# Side-chain swaps in a minibinder against a Gilliamella apicola HTH crp-type protein

The surface covered by this binder consisted mostly of β-strands, with adjoining loops and the end of a helix, and it mixed hydrophobic, polar and charged side chains. It belongs to the HTH crp-type domain-containing protein from Gilliamella apicola, of which the sequence here may be a single domain.

Target: MNYVVWDLSAFPCCLKLNSILERKISYVKNEILAKSNTPFTKFYIIHSGALKTFVTTSDNHQRVNGFYLPGDIVGLDSIATQVYNNNIQALSNTLVCELYYDELMSLVDTQKNIRDLVFNLLSSDIYNYQKLVLCYSQKKADERVATFIYSLYQRYEKKGHSSLNIKLMMSRADIANYLGLTIETVSRNLSKLQEQNILLARGKYLFIKNLNGLIDLGN

Starting minibinder, 65 residues: MTIEEYIKKVKEVQKKDPEEGKDLIDQLLVLFMANGEKDKTEKLIENFGLDKEVEKQFAKVFKKN

Predicted structure:
Amino acid sequence: MNYVVWDLSAFPCCLKLNSILERKISYVKNEILAKSNTPFTKFYIIHSGALKTFVTTSDNHQRVNGFYLPGDIVGLDSIATQVYNNNIQALSNTLVCELYYDELMSLVDTQKNIRDLVFNLLSSDIYNYQKLVLCYSQKKADERVATFIYSLYQRYEKKGHSSLNIKLMMSRADIANYLGLTIETVSRNLSKLQEQNILLARGKYLFIKNLNGLIDLGN
Amino acid sequence: MTIEEYIKKVKEVQKKDPEEGKDLIDQLLVLFMANGEKDKTEKLIENFGLDKEVEKQFAKVFKKN
Repeated sequence: MNYVVWDLSAFPCCLKLNSILERKISYVKNEILAKSNTPFTKFYIIHSGALKTFVTTSDNHQRVNGFYLPGDIVGLDSIATQVYNNNIQALSNTLVCELYYDELMSLVDTQKNIRDLVFNLLSSDIYNYQKLVLCYSQKKADERVATFIYSLYQRYEKKGHSSLNIKLMMSRADIANYLGLTIETVSRNLSKLQEQNILLARGKYLFIKNLNGLIDLGN
Repeated sequence: MTIEEYIKKVKEVQKKDPEEGKDLIDQLLVLFMANGEKDKTEKLIENFGLDKEVEKQFAKVFKKN
């Protein structure tokens, strides 16, 4: 199980959670939702759009370390530190539910299914970052690109939206930064995947023509 | 939905937001090429323009047979 998503359909009778999830806040593309090293107050649950997380290194360059899609929650890593560990930025016009720390902790105290969900989300995050570490240390550029595309397929499949049609919510530059590659290397490897009839790509849109070929290449 | 209906939809979206119109064209190109819909792909290109990459993709997808 590579990804755990926030499944709102599992909590139809929780009036407190429903009230919280109805409070939606809009952010425009590139807007910063939270700056790193500021006090942690709230989680963000994505209703539509997408977010990235990144740190700014001492040379003033971004290091992207996460992408968050509809149904995802951002901020679980900050429970331990009580500060935002990362900058959080909108990749597009994005609608979020803002969930305050005390609100989630109260739900964890009183609702077993929410407590189980939060533990599963934390466990899944640990495993996913362990896999990313292996990717950086063991995989070549083409393997990293294929693994990334397959990971997006898996994320949508787990949300019940299985589809070989993939929308890239993030730019080529952000993908390259996340994978530790240049933009040119990402673009070149996407072109190679198309020449191999593994996928079609245009702009933000991909179609996976050969899923098993994609899986095999990412190993 | 007919290709004429898709073209009308794209033009409506472009009128409101040119960038969203470009995104919709890209989405439809990928969808039609993936489904082997040569006729719809050609009409989309004719109505909204070509670039060299689209021409290459079209030739590769549809020239095989």

Every structure was generated computationally and every effect on binding was predicted from those structures, so nothing here was measured. A script chose the swaps, making each one on the running best.

## Helix 4 and the leucine on the target's strand

The first design modeled E53L, and the swap appeared to impair predicted binding. Binder E53, on helix 4, only grazed the target's R202, and leucine did the same, so the contacts did not explain the drop. One possibility is that the swap traded a well-solvated charge for a greasy side chain with nowhere to bury itself. The starting design remained the running best.

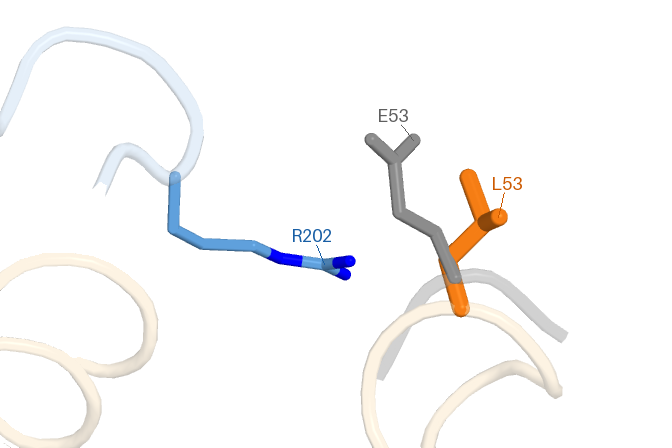
E53L beside target R202, with the old side chain in gray, the new one in orange and the target's residues in blue. Only one of the repeated predictions is pictured each time, with dashes for its possible hydrogen bonds; the text follows the consensus of the predictions, so the two can differ.

M33L seemed to leave predicted affinity intact. On binder helix 2, methionine had rested against the target's L200, which the shorter, branched leucine hardly reached. That particular packing was apparently worth little, but the swap offered no gain and M33 stayed.

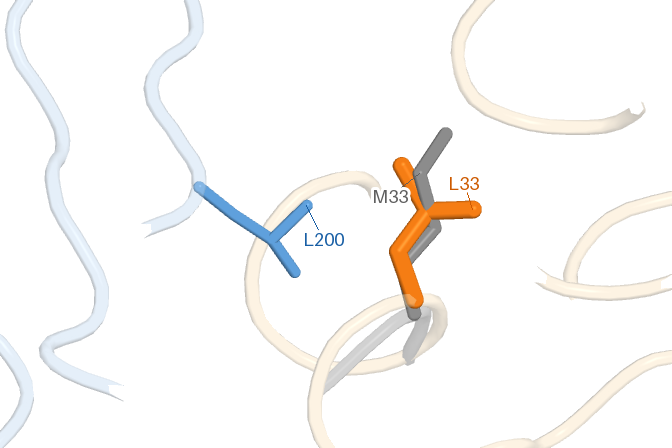
M33L with target L200.

In the E53K variant, the computed interaction with the target was preserved. Lysine, like glutamate, only brushed target R202. Reversing the charge near an arginine should have cost something if the attraction mattered, so the earlier leucine result more likely reflected lost polarity than lost negative charge. E53 was retained.

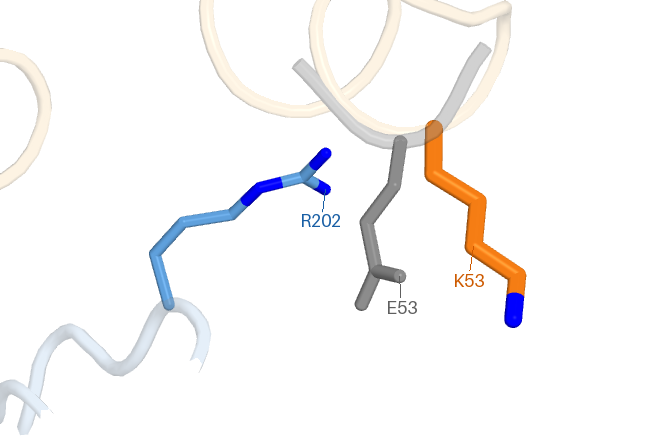
E53K with target R202.

## The binder's tail and the end of helix 2

In terms of binding the target, K64N was predicted to put the binder on par with the running best. K64, in the binder's C-terminal loop, had a marginal contact with target N197, and asparagine made no lasting contact at all. There was probably little to lose this far out, and the swap was not carried forward.

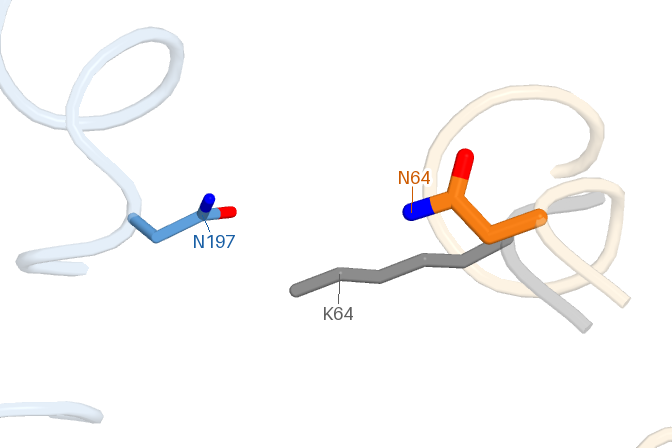
K64N with target N197.

The next design modeled A34E, which appeared to impair predicted binding severely. Binder A34, near the end of helix 2, had sat against the ring of target F207. With glutamate there, the binder could not be placed reliably, so there were no new contacts to interpret. A likely reason is that a longer, charged side chain fitted poorly where a methyl group had met a hydrophobic surface. The swap was discarded.

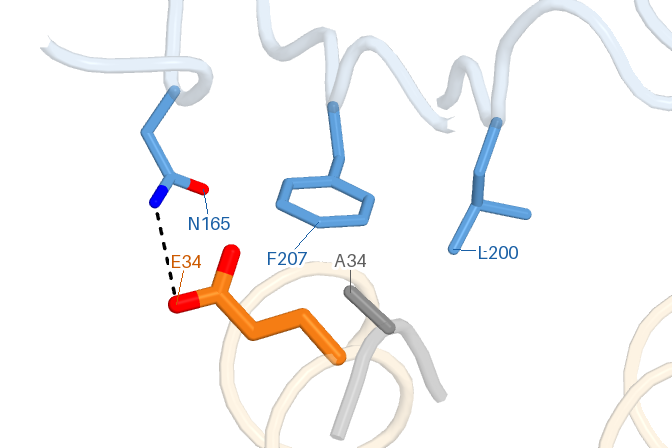
A34E with target N165, L200 and F207.

## Around the target's R202

E53Y seemed to diminish predicted affinity sharply and was dropped. The binder's glutamate had been only on the fringe of target R202, yet tyrosine left the binding geometry uncertain. Lost contacts could hardly account for that. Together with leucine and lysine, the result suggested that this position preferred a flexible, charged side chain to a hydrophobic or aromatic one.

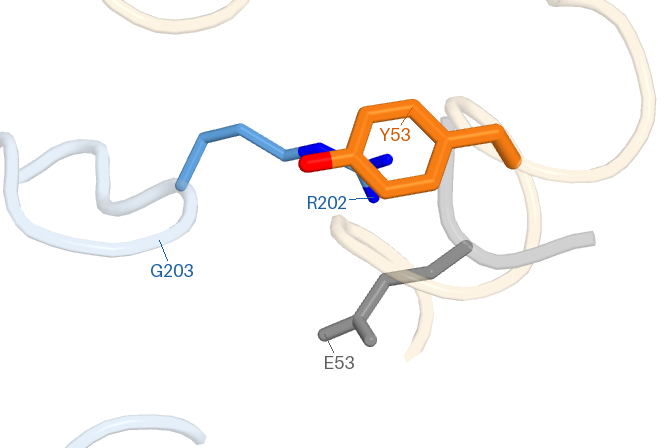
E53Y, laid onto the earlier design's pose, with target R202 and G203.

In the D51K variant, the modeled interaction was about as strong as before. D51, in a binder loop, had formed a salt bridge with target R202, whereas lysine found no steady partner. Binder V54 also lost its packing against R202, while binder Q57 gave up its hydrogen bond to target Q194 and gained one to R202. That rearrangement may have compensated for the missing bridge. With no net gain, D51 stayed.

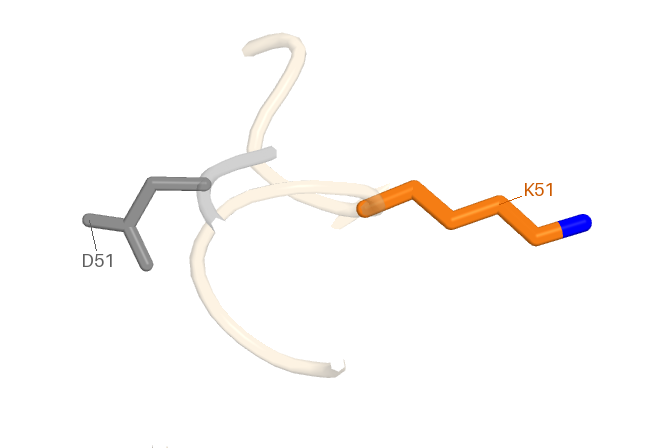
D51K, with the old binder laid onto the new pose and no target residue near enough to draw.

For binding the target, D26N was predicted to make the binder inferior to the running best. D26, on binder helix 2, had both leaned on target R202 and formed a salt bridge with it, and the asparagine variant gave no trustworthy arrangement. Asparagine is nearly the same size as aspartate but neutral, which points to charge as the important feature. D26 was kept, its bridge apparently harder to spare than that of D51.

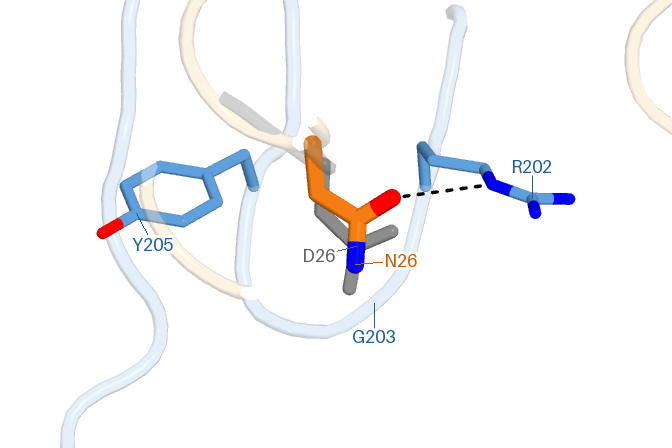
D26N with target R202, G203 and Y205.

## Helix 2 against the target's Y205

What was modeled next was Q27K, and it appeared to enhance predicted binding. Glutamine at this helix 2 position had packed against target Y205, and so did lysine, leaving no change of partner to explain the gain. Lysine's run of methylenes may lie better along a ring, and its charge could add a cation–π attraction, though both are inferences. The Q27K design became the running best.

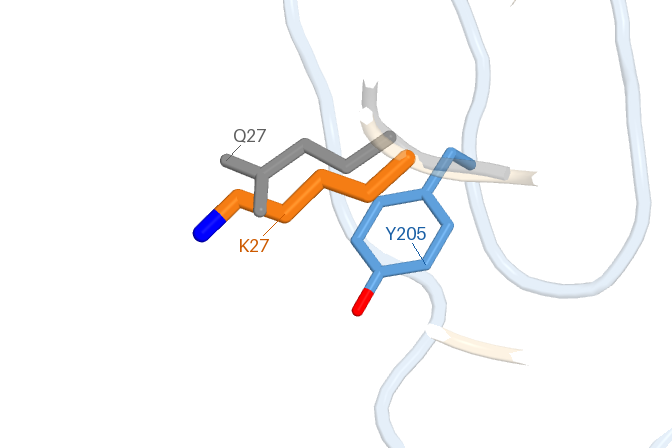
Q27K with target Y205.

D23I seemed to diminish computed affinity greatly. In the running best, binder D23, a turn before K27, both hydrogen-bonded to target Y205 and lay against it. With isoleucine, no dependable complex emerged. Its side chain cannot form that hydrogen bond, and extra hydrophobic surface was presumably no substitute. The aspartate stayed.

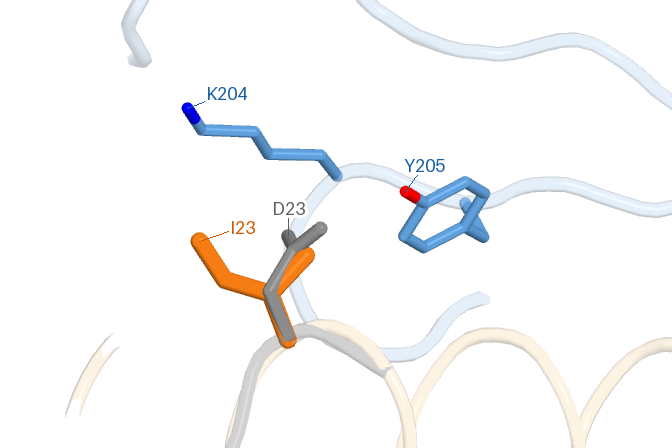
D23I, laid onto the earlier design's pose, with target K204 and Y205.

In the K27F variant, the predicted interaction was weakened. Phenylalanine still rested on target Y205 as lysine had, so the contacts alone gave no reason. Since lysine outperformed both a neutral amide and an aromatic ring, its charge combined with a long, flexible chain may have been what suited the site. The binder kept K27.

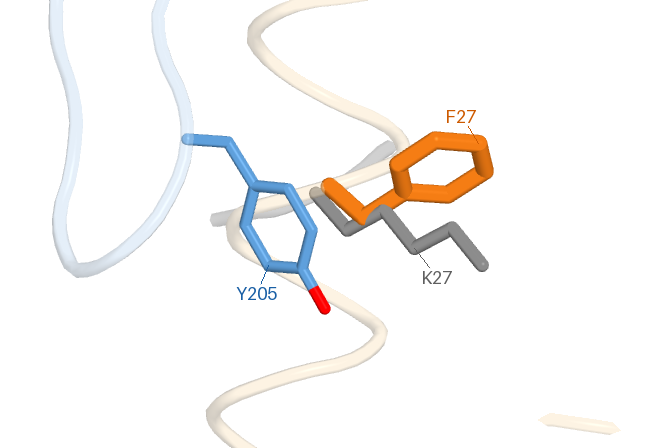
K27F with target Y205.

## Helix 2 over the target's F207

As for binding the target, A34G was expected to make the binder superior to the running best. Alanine had packed against target F207, whereas glycine only skimmed F207 and L200, and the binder's neighboring N35 now settled against F207. Glycine usually costs helix stability, but near a helix end the extra room or backbone freedom may have let N35 approach. A cramped site would also fit the glutamate result. G34 was carried forward with K27.

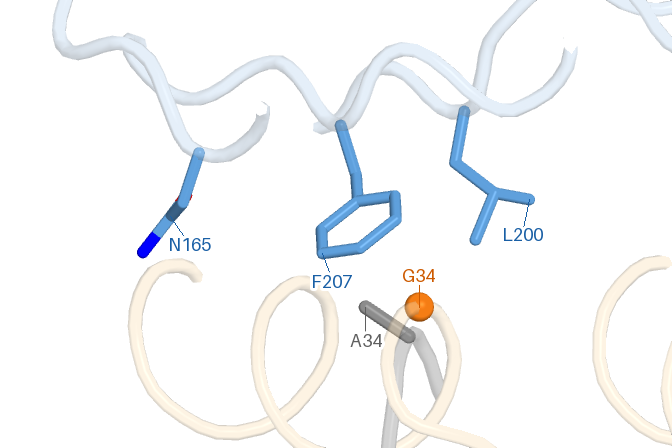
A34G with target N165, L200 and F207.

This design modeled V30T, and predicted binding appeared to suffer badly. Binder V30 had nestled among target R202, Y205, L206 and F207, in the middle of the interface, and the threonine variant had no well-defined placement. Threonine keeps valine's branched shape but exchanges a methyl for a hydroxyl, so the likely penalty was burying a polar group without a hydrogen-bond partner. Valine remained.

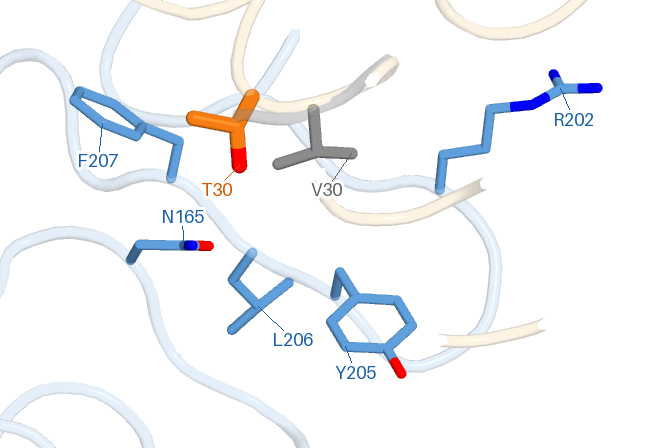
V30T, laid onto the earlier design's pose, with target N165, R202, Y205, L206 and F207.

## Helix 4 and the end of the target's helix

K60I seemed to enhance predicted affinity. K60, on binder helix 4, had hydrogen-bonded to the backbone of target Q194 and E195. Isoleucine instead packed against those residues and N197. Elsewhere, binder M33 and G34 gained backbone hydrogen bonds with target K209. Bonds from a mobile lysine compete with water, so snug packing may have been worth more, although a small reseating of the binder could also have contributed. I60 joined the running best.

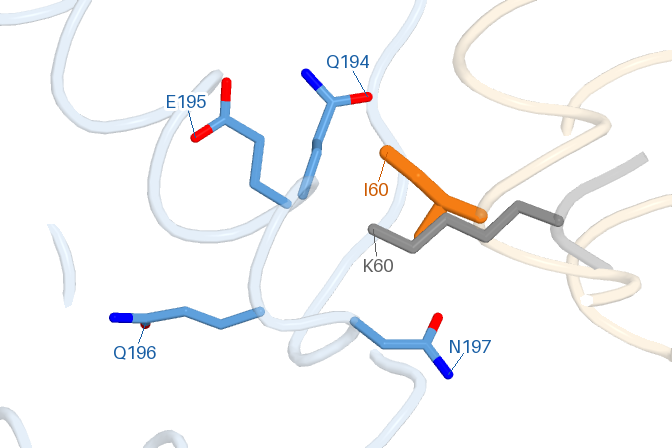
K60I with target Q194, E195, Q196 and N197.

In the E53L variant of this updated binder, the computed interaction was greatly weakened. Binder E53 had made only glancing contact with target Q194 and R202, yet with leucine the complex could not be modeled with confidence. The contacts again offered no explanation. The direction matched the earlier E53L design, and the larger penalty suggested that a swap's cost depended on the surrounding sequence. Glutamate stayed.

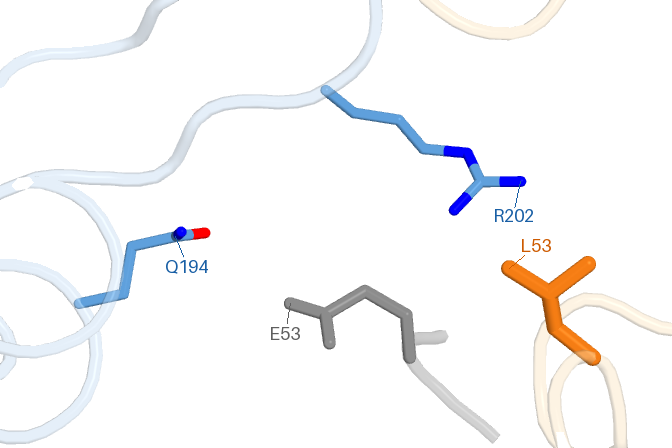
E53L, laid onto the earlier design's pose, with target Q194 and R202.

## The whole interface

The best design overall carried Q27K, A34G and K60I. It was predicted to bind far better than the start, and its interface was modeled with confidence.

Final design: MTIEEYIKKVKEVQKKDPEEGKDLIDKLLVLFMGNGEKDKTEKLIENFGLDKEVEKQFAIVFKKN

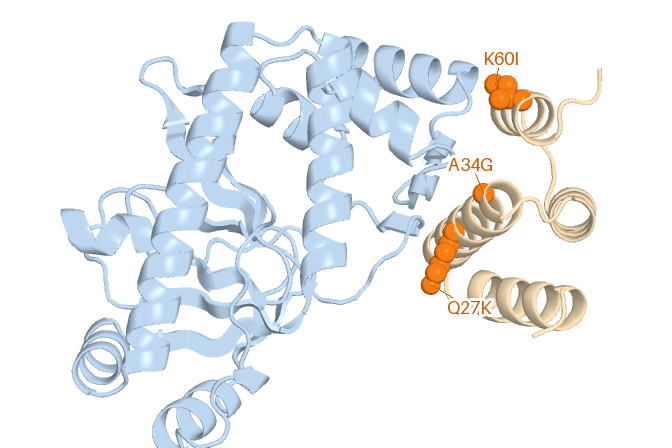
The whole final complex, with the target in pale blue, the binder in pale orange and the side chains that differ from the start as orange spheres.

The predictions favored a binder whose helix 2 lay across the target's strands, with nonpolar V30 at the center. Around it they favored a negative charge at binder position 26 for target R202, a hydrogen-bonding aspartate at 23 for Y205 and a salt bridge to K204, and lysine at 27 against Y205. Position 34 did best as glycine, with binder N35 covering target F207.

On helix 4, they favored isoleucine at 60 against target Q194, E195 and N197. Binder V54, Q57 and V61 also made contacts, as did L29 on helix 2, but none of these was varied. Positions 33, 51 and 64 each tolerated the one swap tried.

The changes the predictions disfavored were a hydroxyl at binder position 30, a long acidic side chain at 34, loss of the charge at 26, phenylalanine in place of K27, and hydrophobic replacements at 23 or 53. Position 53 did best with a charged side chain of either sign, even though it scarcely reached the target.